# Mutational analysis of a minibinder against a bacterial RNA polymerase sigma factor

Target, a bacterial RNA polymerase sigma factor (possibly a single domain): MLTKWEELRLVARCVAGDDRRAFERLVEEYQQPLRRFLLNLTMGNASLTDDLAQDTFLKAYLGLRSWQGVARFKTWLFRIAMNEYYGYLRRNREILPDDPPDSIPVDERVDTAGATEARLDVERCLSVLSANERAAVLLFYLEDKPLKEISRILDMPEGTVKSHLSRAKVKMAQVR

Starting binder: SIIEELKGLLEEYKTSKDKFLIINKMIVAAENYAESLEGERRKKTEEALQKFSKKYLKVVGDPEAFEIIAQELIDELAQ

Backbone model:
């Protein structure tokens, strides 16, 4: 796990030292957490997850001077990822809804011997949520982020985050 | 020298429109200096840089506080 000052020093090597190896170290640290978050956010769409993760790291690299150490690098990276995801949803709204179809996981989950009951329950709960509710739930429960950090990642007031979490809890409690 | 380089960067910082770039240049310069050293001097230089980095993260967005901690780094390396 990188400390805040290790993040600062790696970013300094990228920005002032033109050191791509330093950026690769940041990718190595954050690639797995980012892909896990995006996979849950896209409700198992691996192809979209890979595309969003790649675009997120590319934009993080190109915009690295915008990270000034105010937030942890992971927080800043996840904000870029959310911007990419919302951009995707806007571009694809006429063709595909941003919520999953009612029938998506049934047949694949039945055939998958390695799927855990906990993973299937999480996917059911996520499928009833709006995009904002799903993002808030994942950041709060999966990523264990405080509301202030979620507010920064989602670019919304803490009160709005609380409202999304409250509505999500009601919806998820009705899932059986 | 590293002292002259850091002092020049600190003066540039005071008027720079891209202050974060100057901060990053100071970090890289101090790291490259530390890598040119061996033994106890390298260890002391790396400790000074770590101390500076931790202090910077507490004062992000405060230019006057940065000048103080940057001068502290310069003073430590001048020993």
């Amino acid at each position: 796990m990188l400390t805040k000052w290790e993040e600062l020093r790696l970013v300094a090597r990228c920005v002032a030292g033109d050191d791509r190896r330093a950026f690769e170290r940041l990718v190595e640290e954050y690639q797995q957490p980012l892909r896990r978050f995006l996979l849950n956010l896209t409700m198992g769409n691996a192809s979209l997850t890979d595309d969003l993760a790649q675009d997120t790291f590319l934009k993080a690299y190109l915009g690295l001077r915008s990270w000034q150490g105010v937030a942890r690098f992971k927080t800043w990276l996840f904000r870029i990822a959310m911007n990419e995801y919302y951009g995707y949803l806007r571009r694809n709204r006429e063709i595909l809804p941003d919520d999953p179809p009612d029938s998506i996981p049934v047949d694949e989950r039945v055939d998958t011997a390695g799927a855990t009951e906990a993973r299937l329950d999480v996917e059911r709960c996520l499928s009833v949520l709006s995009a904002n509710e799903r993002a808030a739930v994942l950041l709060f429960y999966l990523e264990d982020k405080p509301l202030k950090e979620i507010s920064r990642i989602l670019d919304m007031p803490e009160g709005t985050v609380k409202s999304h979490l409250s509505r999500a809890k009601v919806k998820m409690a009705q899932v059986r | 020298s590293i002292i002259e380089e850091l002092k020049g960067l600190l003066e540039e910082y005071k008027t720079s429109k891209d202050k974060f770039l100057i901060i990053n240049k100071m970090i890289v310069a101090a790291e490259n200096y530390a890598e040119s050293l061996e033994g106890e001097r390298r260890k002391k230089t790396e400790e000074a840089l770590q101390k500076f980095s931790k202090k910077y993260l507490k004062v992000v967005g405060d230019p006057e506080a940065f000048e103080i901690i940057a001068q502290e780094l310069i003073d430590e390396l001048a020993q």

All structures and binding changes described here are computed from modelled interfaces, and none is measured.

(1) The binder mutations F20I and S53W are predicted to be strongly deleterious relative to the starting design, which serves as the reference. In the reference, Phe20 of helix 2 lies against target Arg65, Trp67 and Gln68, while Ser53 of helix 3 grazes target Trp5, Leu8 and Arg9. The mutant cannot be placed reliably on the target. Loss of the flat ring, crowding by tryptophan, or both could be responsible.

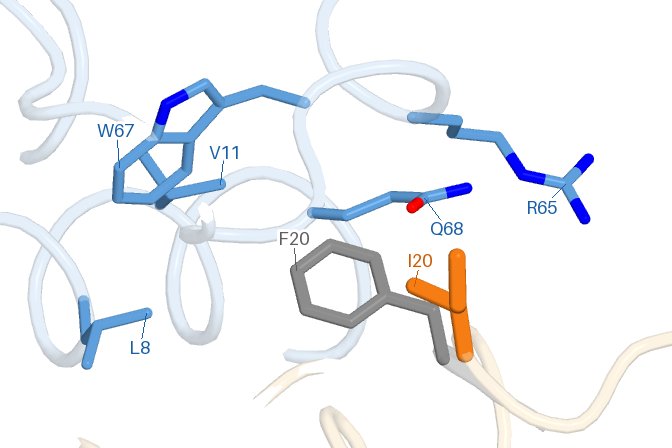
F20I near target Arg65, Trp67 and Gln68, with the old side chain in gray, the new one in orange and target residues in blue. Each close-up shows one of several predicted models, with close polar atoms joined by dashes; the text goes by what most predictions agree on, which may be fewer bonds.

(2) E31K is predicted to destabilize the complex severely. Binder Glu31, in helix 2, rests on target Arg9 and forms salt bridges with both Arg9 and Arg13. The mutant has no well-defined binding mode, probably because lysine replaces these attractions with a positive charge facing two arginines.

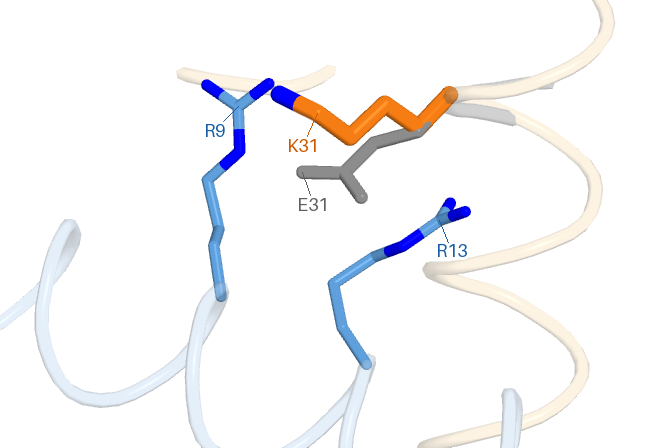
E31K near target Arg9 and Arg13, with the mutant overlaid on the reference pose.

(3) The V28S/L49A mutant is expected to be a much weaker binder. Val28 of helix 2 covers target Ala12 and Arg13, and Leu49 of helix 3 leans on target Arg9. Both mutations remove nonpolar surface facing the same target helix, which may explain why no dependable complex emerges. Their shares cannot be separated.

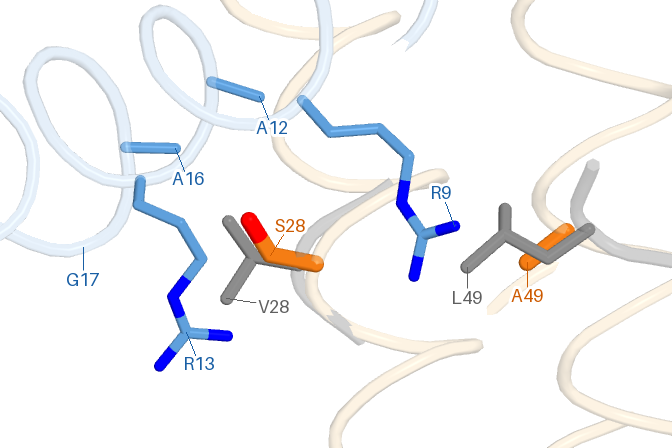
V28S and L49A near target Arg9, Ala12 and Arg13, with the mutant overlaid on the reference pose.

(4) Together, S53M and K54R are predicted to be deleterious. Both sites lie in helix 3, where Ser53 sits at the edge of contact with target Trp5, Leu8 and Arg9, and Lys54 rests against Trp5. The mutant's placement is uncertain. As in mutant 1, position 53 is enlarged, suggesting limited room, although Arg54 may also contribute.

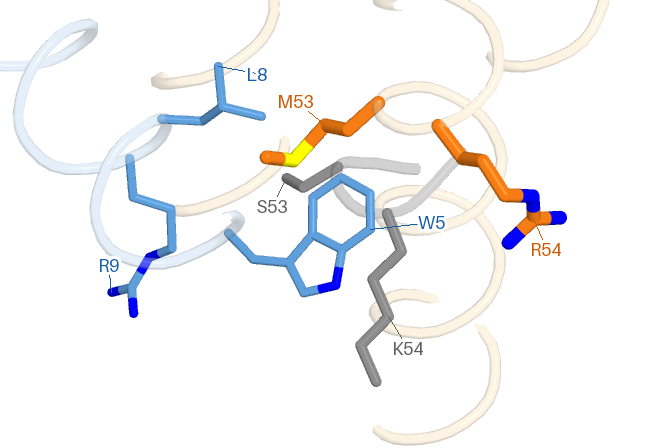
S53M and K54R near target Trp5, Leu8 and Arg9.

(5) V28T alone is predicted to be strongly deleterious. Threonine nearly matches the shape of valine but puts a hydroxyl in place of a methyl at a position facing target Ala12 and Arg13. No reliable binding mode remains. Together with mutant 3, this suggests that the site needs a nonpolar side chain, since partly burying a hydroxyl without a partner is costly.

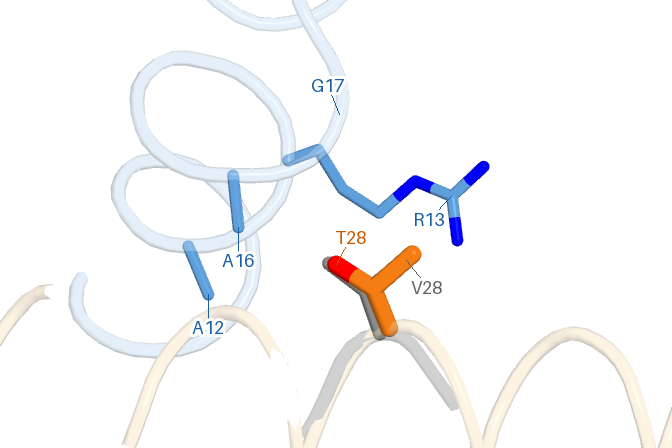
V28T near target Ala12, Arg13, Ala16 and Gly17, with the mutant overlaid on the reference pose.

(6) Combining F20G with K25I is predicted to destabilize the complex greatly. Glycine removes the ring that meets target Arg65, Trp67 and Gln68, and may also loosen helix 2, whereas binder Lys25 only brushes target Ala16. The mutant's contacts cannot be assigned. Loss of Phe20 is the likelier cause, though it is not isolated here.

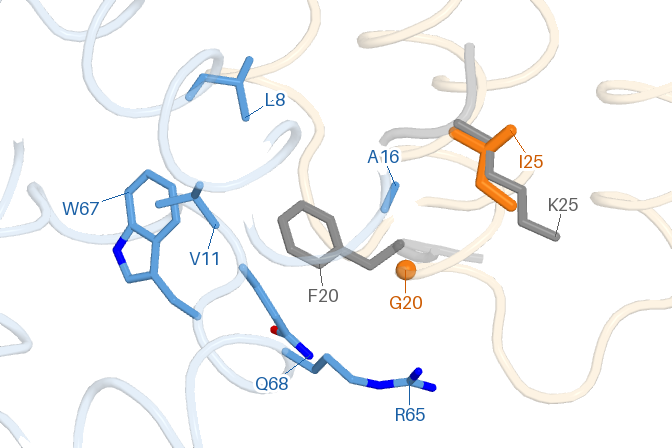
F20G and K25I near target Ala16, Arg65, Trp67 and Gln68.

(7) With K25E and K54S, the design is expected to be a weaker binder. The first reverses a charge at the fringe of the interface near target Ala16, and the second removes the long side chain lying against target Trp5. The resulting complex is poorly defined, so the contacts do not show which mutation matters.

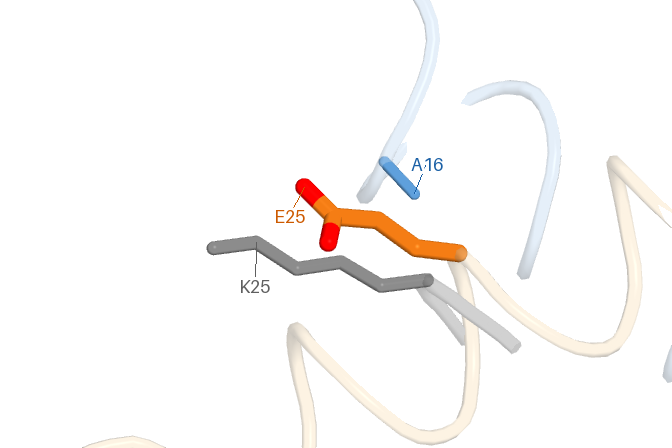
K25E near target Ala16.

(8) L21N and K54N are predicted to be neutral as a pair, and the reference is unchanged. Asn21 in helix 2, like the leucine before it, only skims target Val15 and Arg65. Asn54 leaves target Trp5 and lightly meets Lys4. Binder Ile27 gains contact with Trp5, while binder Asp18 loses its salt bridge to Arg65 and Leu57 its contact with target Leu8. Neither Leu21 nor Lys54 appears essential.

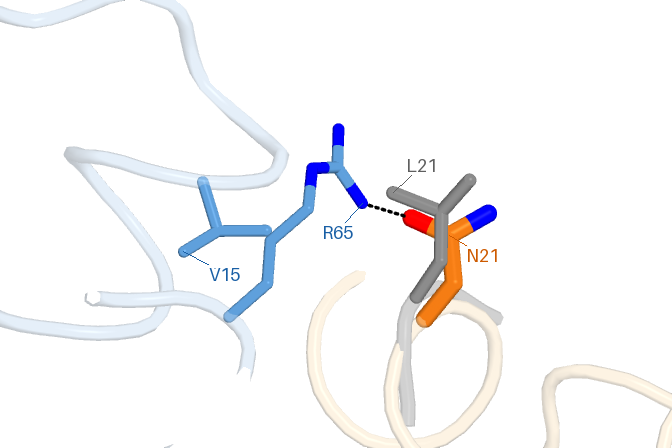
L21N near target Val15 and Arg65.

(9) L57W is predicted to stabilize the complex and becomes the reference. Leu57, in helix 3, contacts target Lys4, Trp5, Leu8 and Gly69. Tryptophan keeps Lys4 and Leu8 and exchanges the others for Glu7, Ala71 and Arg72. Binder Ile27 and Glu31 now meet Trp5, and Phe20 trades Trp67 for Gly69. The broader coverage by the indole ring plausibly outweighs the loss of a hydrogen bond from binder Tyr56 to the backbone of target Gln68.

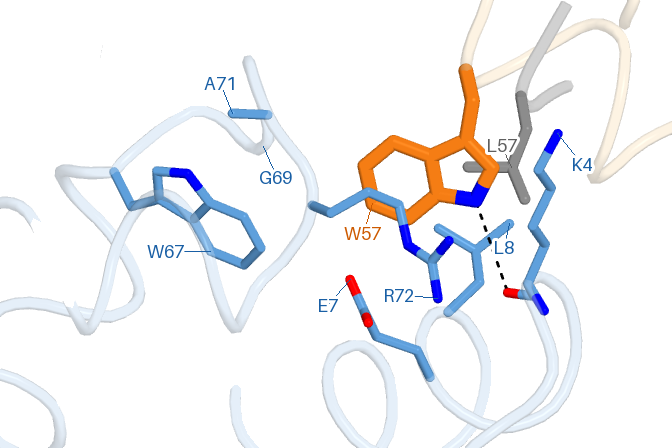
L57W near target Lys4, Glu7, Leu8, Gly69, Ala71 and Arg72.

(10) Added to the Trp57 reference, N24F is predicted to be deleterious. Asn24 of helix 2 faces target Ala12 and Val15, and phenylalanine extends this to Val11. The Tyr56 hydrogen bond returns, but binder Phe20, Leu21 and Glu31 lose contact with target Gly69, Arg65 and Trp5, respectively. Although the patch is nonpolar, a rigid ring may fit it only by shifting neighboring residues.

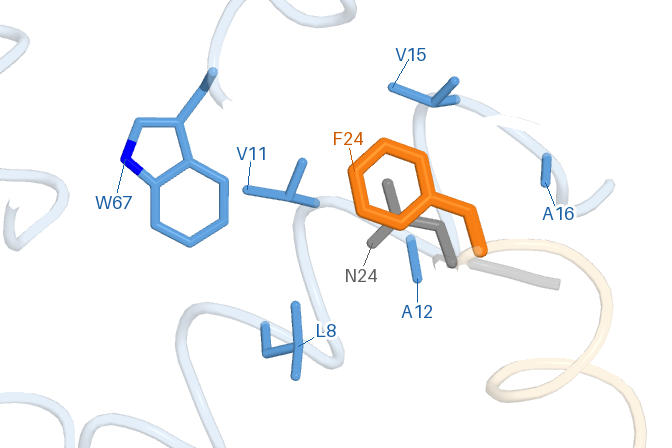
N24F near target Val11, Ala12 and Val15.

(11) The pair N24M and E64A is predicted to be neutral and is not carried forward. Met24 reaches target Val11, Ala12 and Val15, as phenylalanine does, and its flexibility may make it easier to accommodate. Binder position 64, in helix 4, has no persistent target contact in either form. Binder Trp57 exchanges target Ala71 for Trp67.

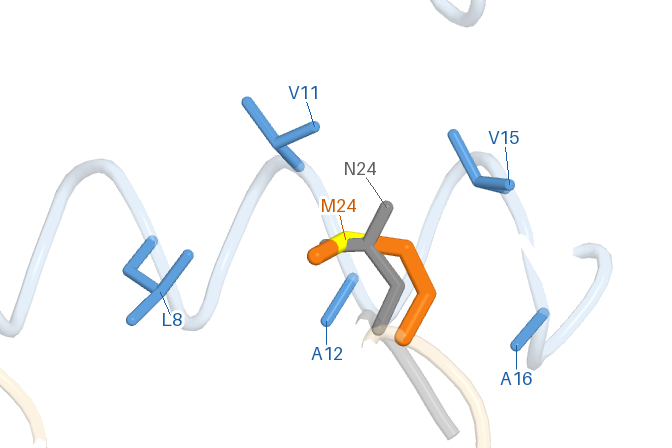
N24M near target Val11, Ala12 and Val15.

(12) I27M is expected to give a far weaker binder. In the reference, Ile27 of helix 2 fits against target Trp5, Leu8 and Ala12, and with methionine the binder has no trustworthy placement. Both side chains are nonpolar and similar in volume, so the compact, branched shape of isoleucine probably matters.

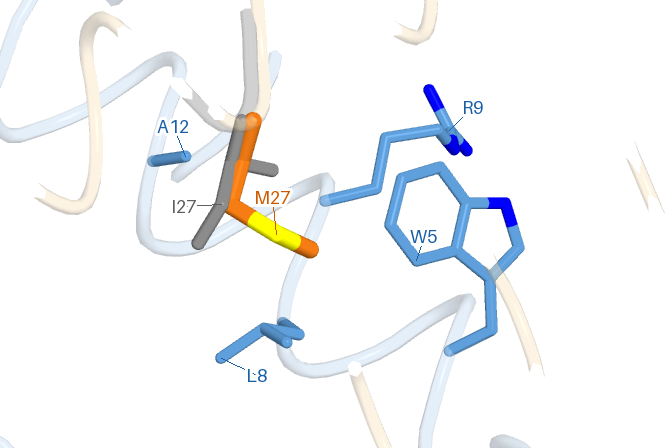
I27M near target Trp5, Leu8 and Ala12, with the mutant overlaid on the reference pose.

(13) N32E with W57M is predicted to destabilize the complex. Position 32, in helix 2, stays marginal to target Arg13, and glutamate forms no salt bridge there. Met57 contacts only target Lys4 and Gly69, giving up Glu7, Leu8, Ala71 and Arg72. The Tyr56 hydrogen bond returns, while binder Phe20 leaves Gly69 and Leu21 leaves Arg65. Reduced packing at position 57 is the likelier explanation, but the mutations are not tested separately.

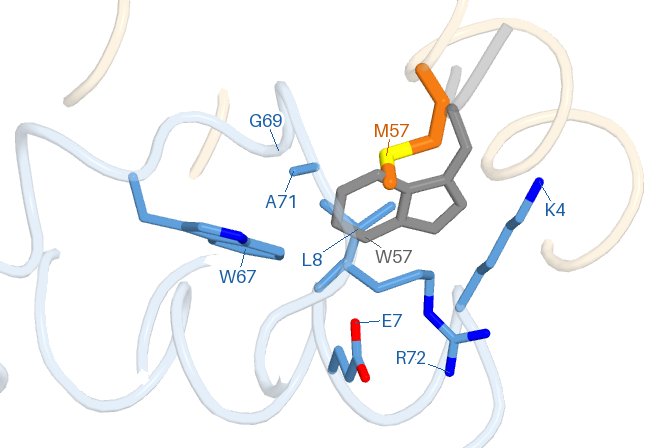
W57M near target Lys4, Glu7, Leu8, Gly69, Ala71 and Arg72.

(14) N24M combined with W57L is predicted to be beneficial, and this mutant becomes the reference. Met24 spans target Leu8, Val11, Ala12 and Val15, where asparagine reaches only the last two. Leu57 covers less than tryptophan but contacts target Lys4, Leu8 and Gly69. Binder Tyr56 regains its hydrogen bond and Glu46 forms a salt bridge with target Arg9, while Ile27 and Glu31 leave Trp5.

Because position 57 has reverted, the mutant differs from the starting design only by N24M, which therefore accounts for the predicted gain over that design. Comparison with mutant 11 suggests that methionine helps more alongside Leu57 than Trp57, perhaps because it then also reaches Leu8.

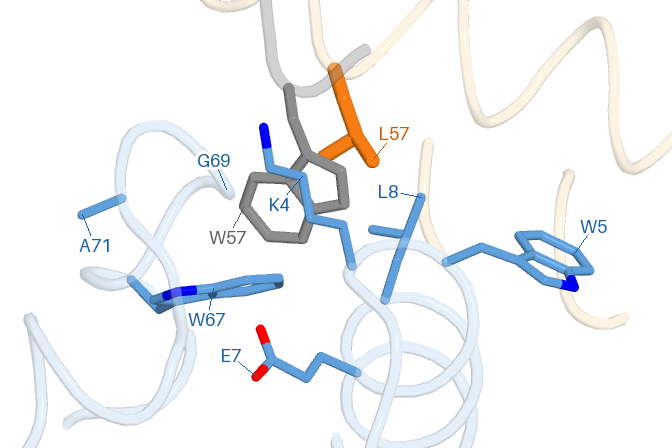
W57L near target Lys4, Glu7, Leu8, Gly69 and Ala71.

(15) On the Met24 reference, F20I is predicted to be strongly deleterious. Phe20 contacts target Arg65 and Gln68, whereas isoleucine retains only Gln68. Binder Met24, Lys25 and Glu31 also lose contact with target Leu8, Ala16 and Arg13, respectively. This single mutation supports the inference from mutants 1 and 6 that the aromatic ring helps seat helix 2.

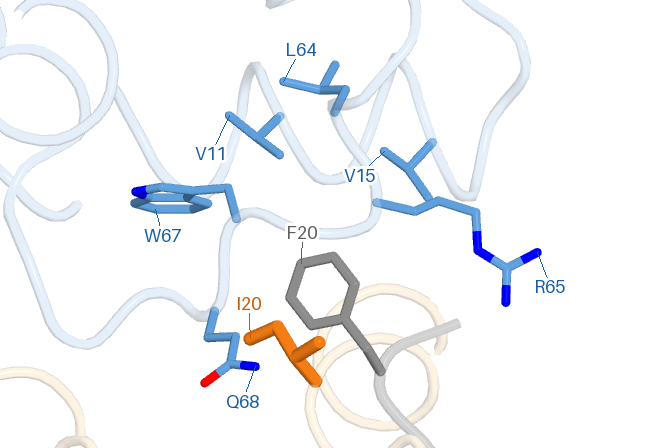
F20I near target Arg65, Trp67 and Gln68.

(16) The Q50E/S53G mutant is expected to be a stronger binder and is adopted as the reference. In helix 3, Glu50 settles against target Trp5, which Gln50 only grazes in the preceding reference. Gly53, like serine, has slight contact with target Trp5 and Leu8. Binder Leu21 loses contact with target Ala16, and Glu31 and Glu35 lose a contact and a salt bridge with Arg13. A smaller residue at 53 may let the helix approach Trp5, consistent with mutants 1 and 4, but neither mutation can be credited alone.

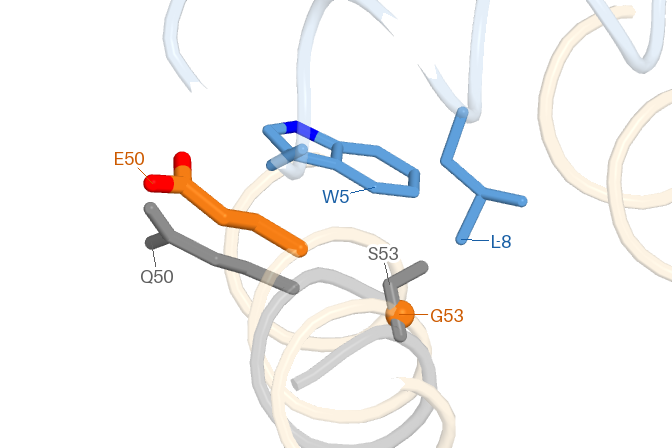
S53G and Q50E near target Trp5 and Leu8.

(17) I23V and N32R are predicted to be neutral, leaving the reference in place. Neither helix 2 position holds a lasting target contact in the reference. Val23 makes none either, and Arg32 only brushes target Gly17 and Asp18, consistent with both sites lying outside the core of the interface.

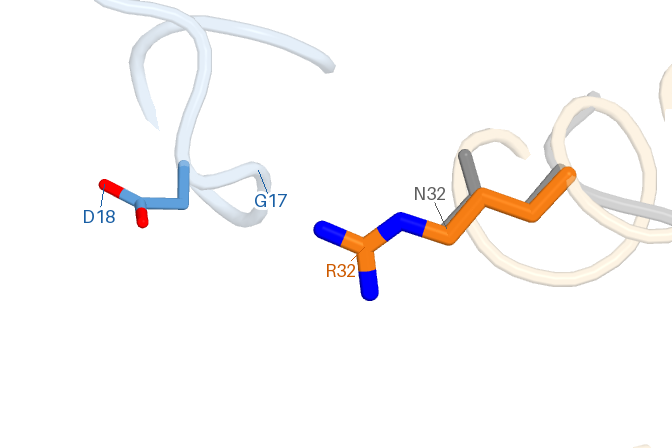
N32R near target Gly17 and Asp18.

The best design overall is mutant 16, which carries N24M, Q50E and S53G and retains the original Leu57. It has a well-defined modelled interface and is expected to be a much stronger binder than the starting design.

Final binder: SIIEELKGLLEEYKTSKDKFLIIMKMIVAAENYAESLEGERRKKTEEALEKFGKKYLKVVGDPEAFEIIAQELIDELAQ

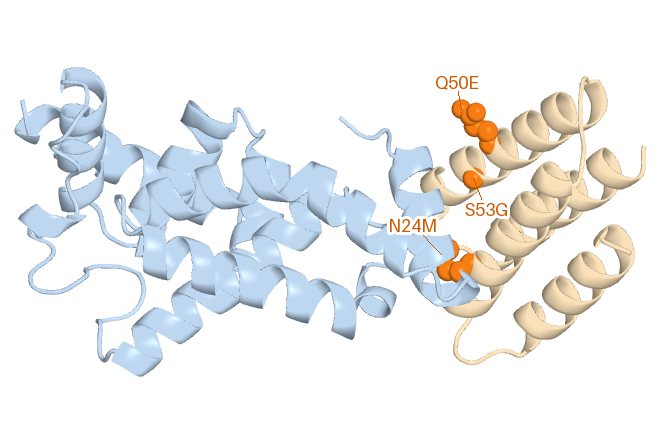
The whole final complex, with the target in pale blue, the binder in pale orange and side chains that differ from the start as orange spheres.

For this target, the predictions favor close nonpolar packing along the helical face formed by Trp5, Leu8, Val11, Ala12, Val15 and Ala16. Binder helix 2 supplies most of it, through flexible Met24, branched Ile27 and nonpolar Val28. These residues are flanked by aromatic Phe20, against target Val11, Arg65 and Gln68, and by acidic Glu31, which pairs with target Arg9.

In helix 3, the predictions favor Glu50 together with Gly53 beside target Trp5, and a residue at 57 that covers target Lys4 and Leu8. Leucine serves alongside Met24, and tryptophan is preferred with Asn24. Binder Tyr56 hydrogen-bonds to the Gln68 backbone and Asp18 pairs with Arg65, though neither is mutated directly. Positions 21, 23, 32 and 64 appear tolerant of at least some change.

The predictions disfavor removing the ring at 20, phenylalanine at 24, methionine at 27, a hydroxyl at 28 and a positive charge at 31. Bulky residues at 53 and methionine at 57 also appear unfavorable, although that evidence comes only from double mutants.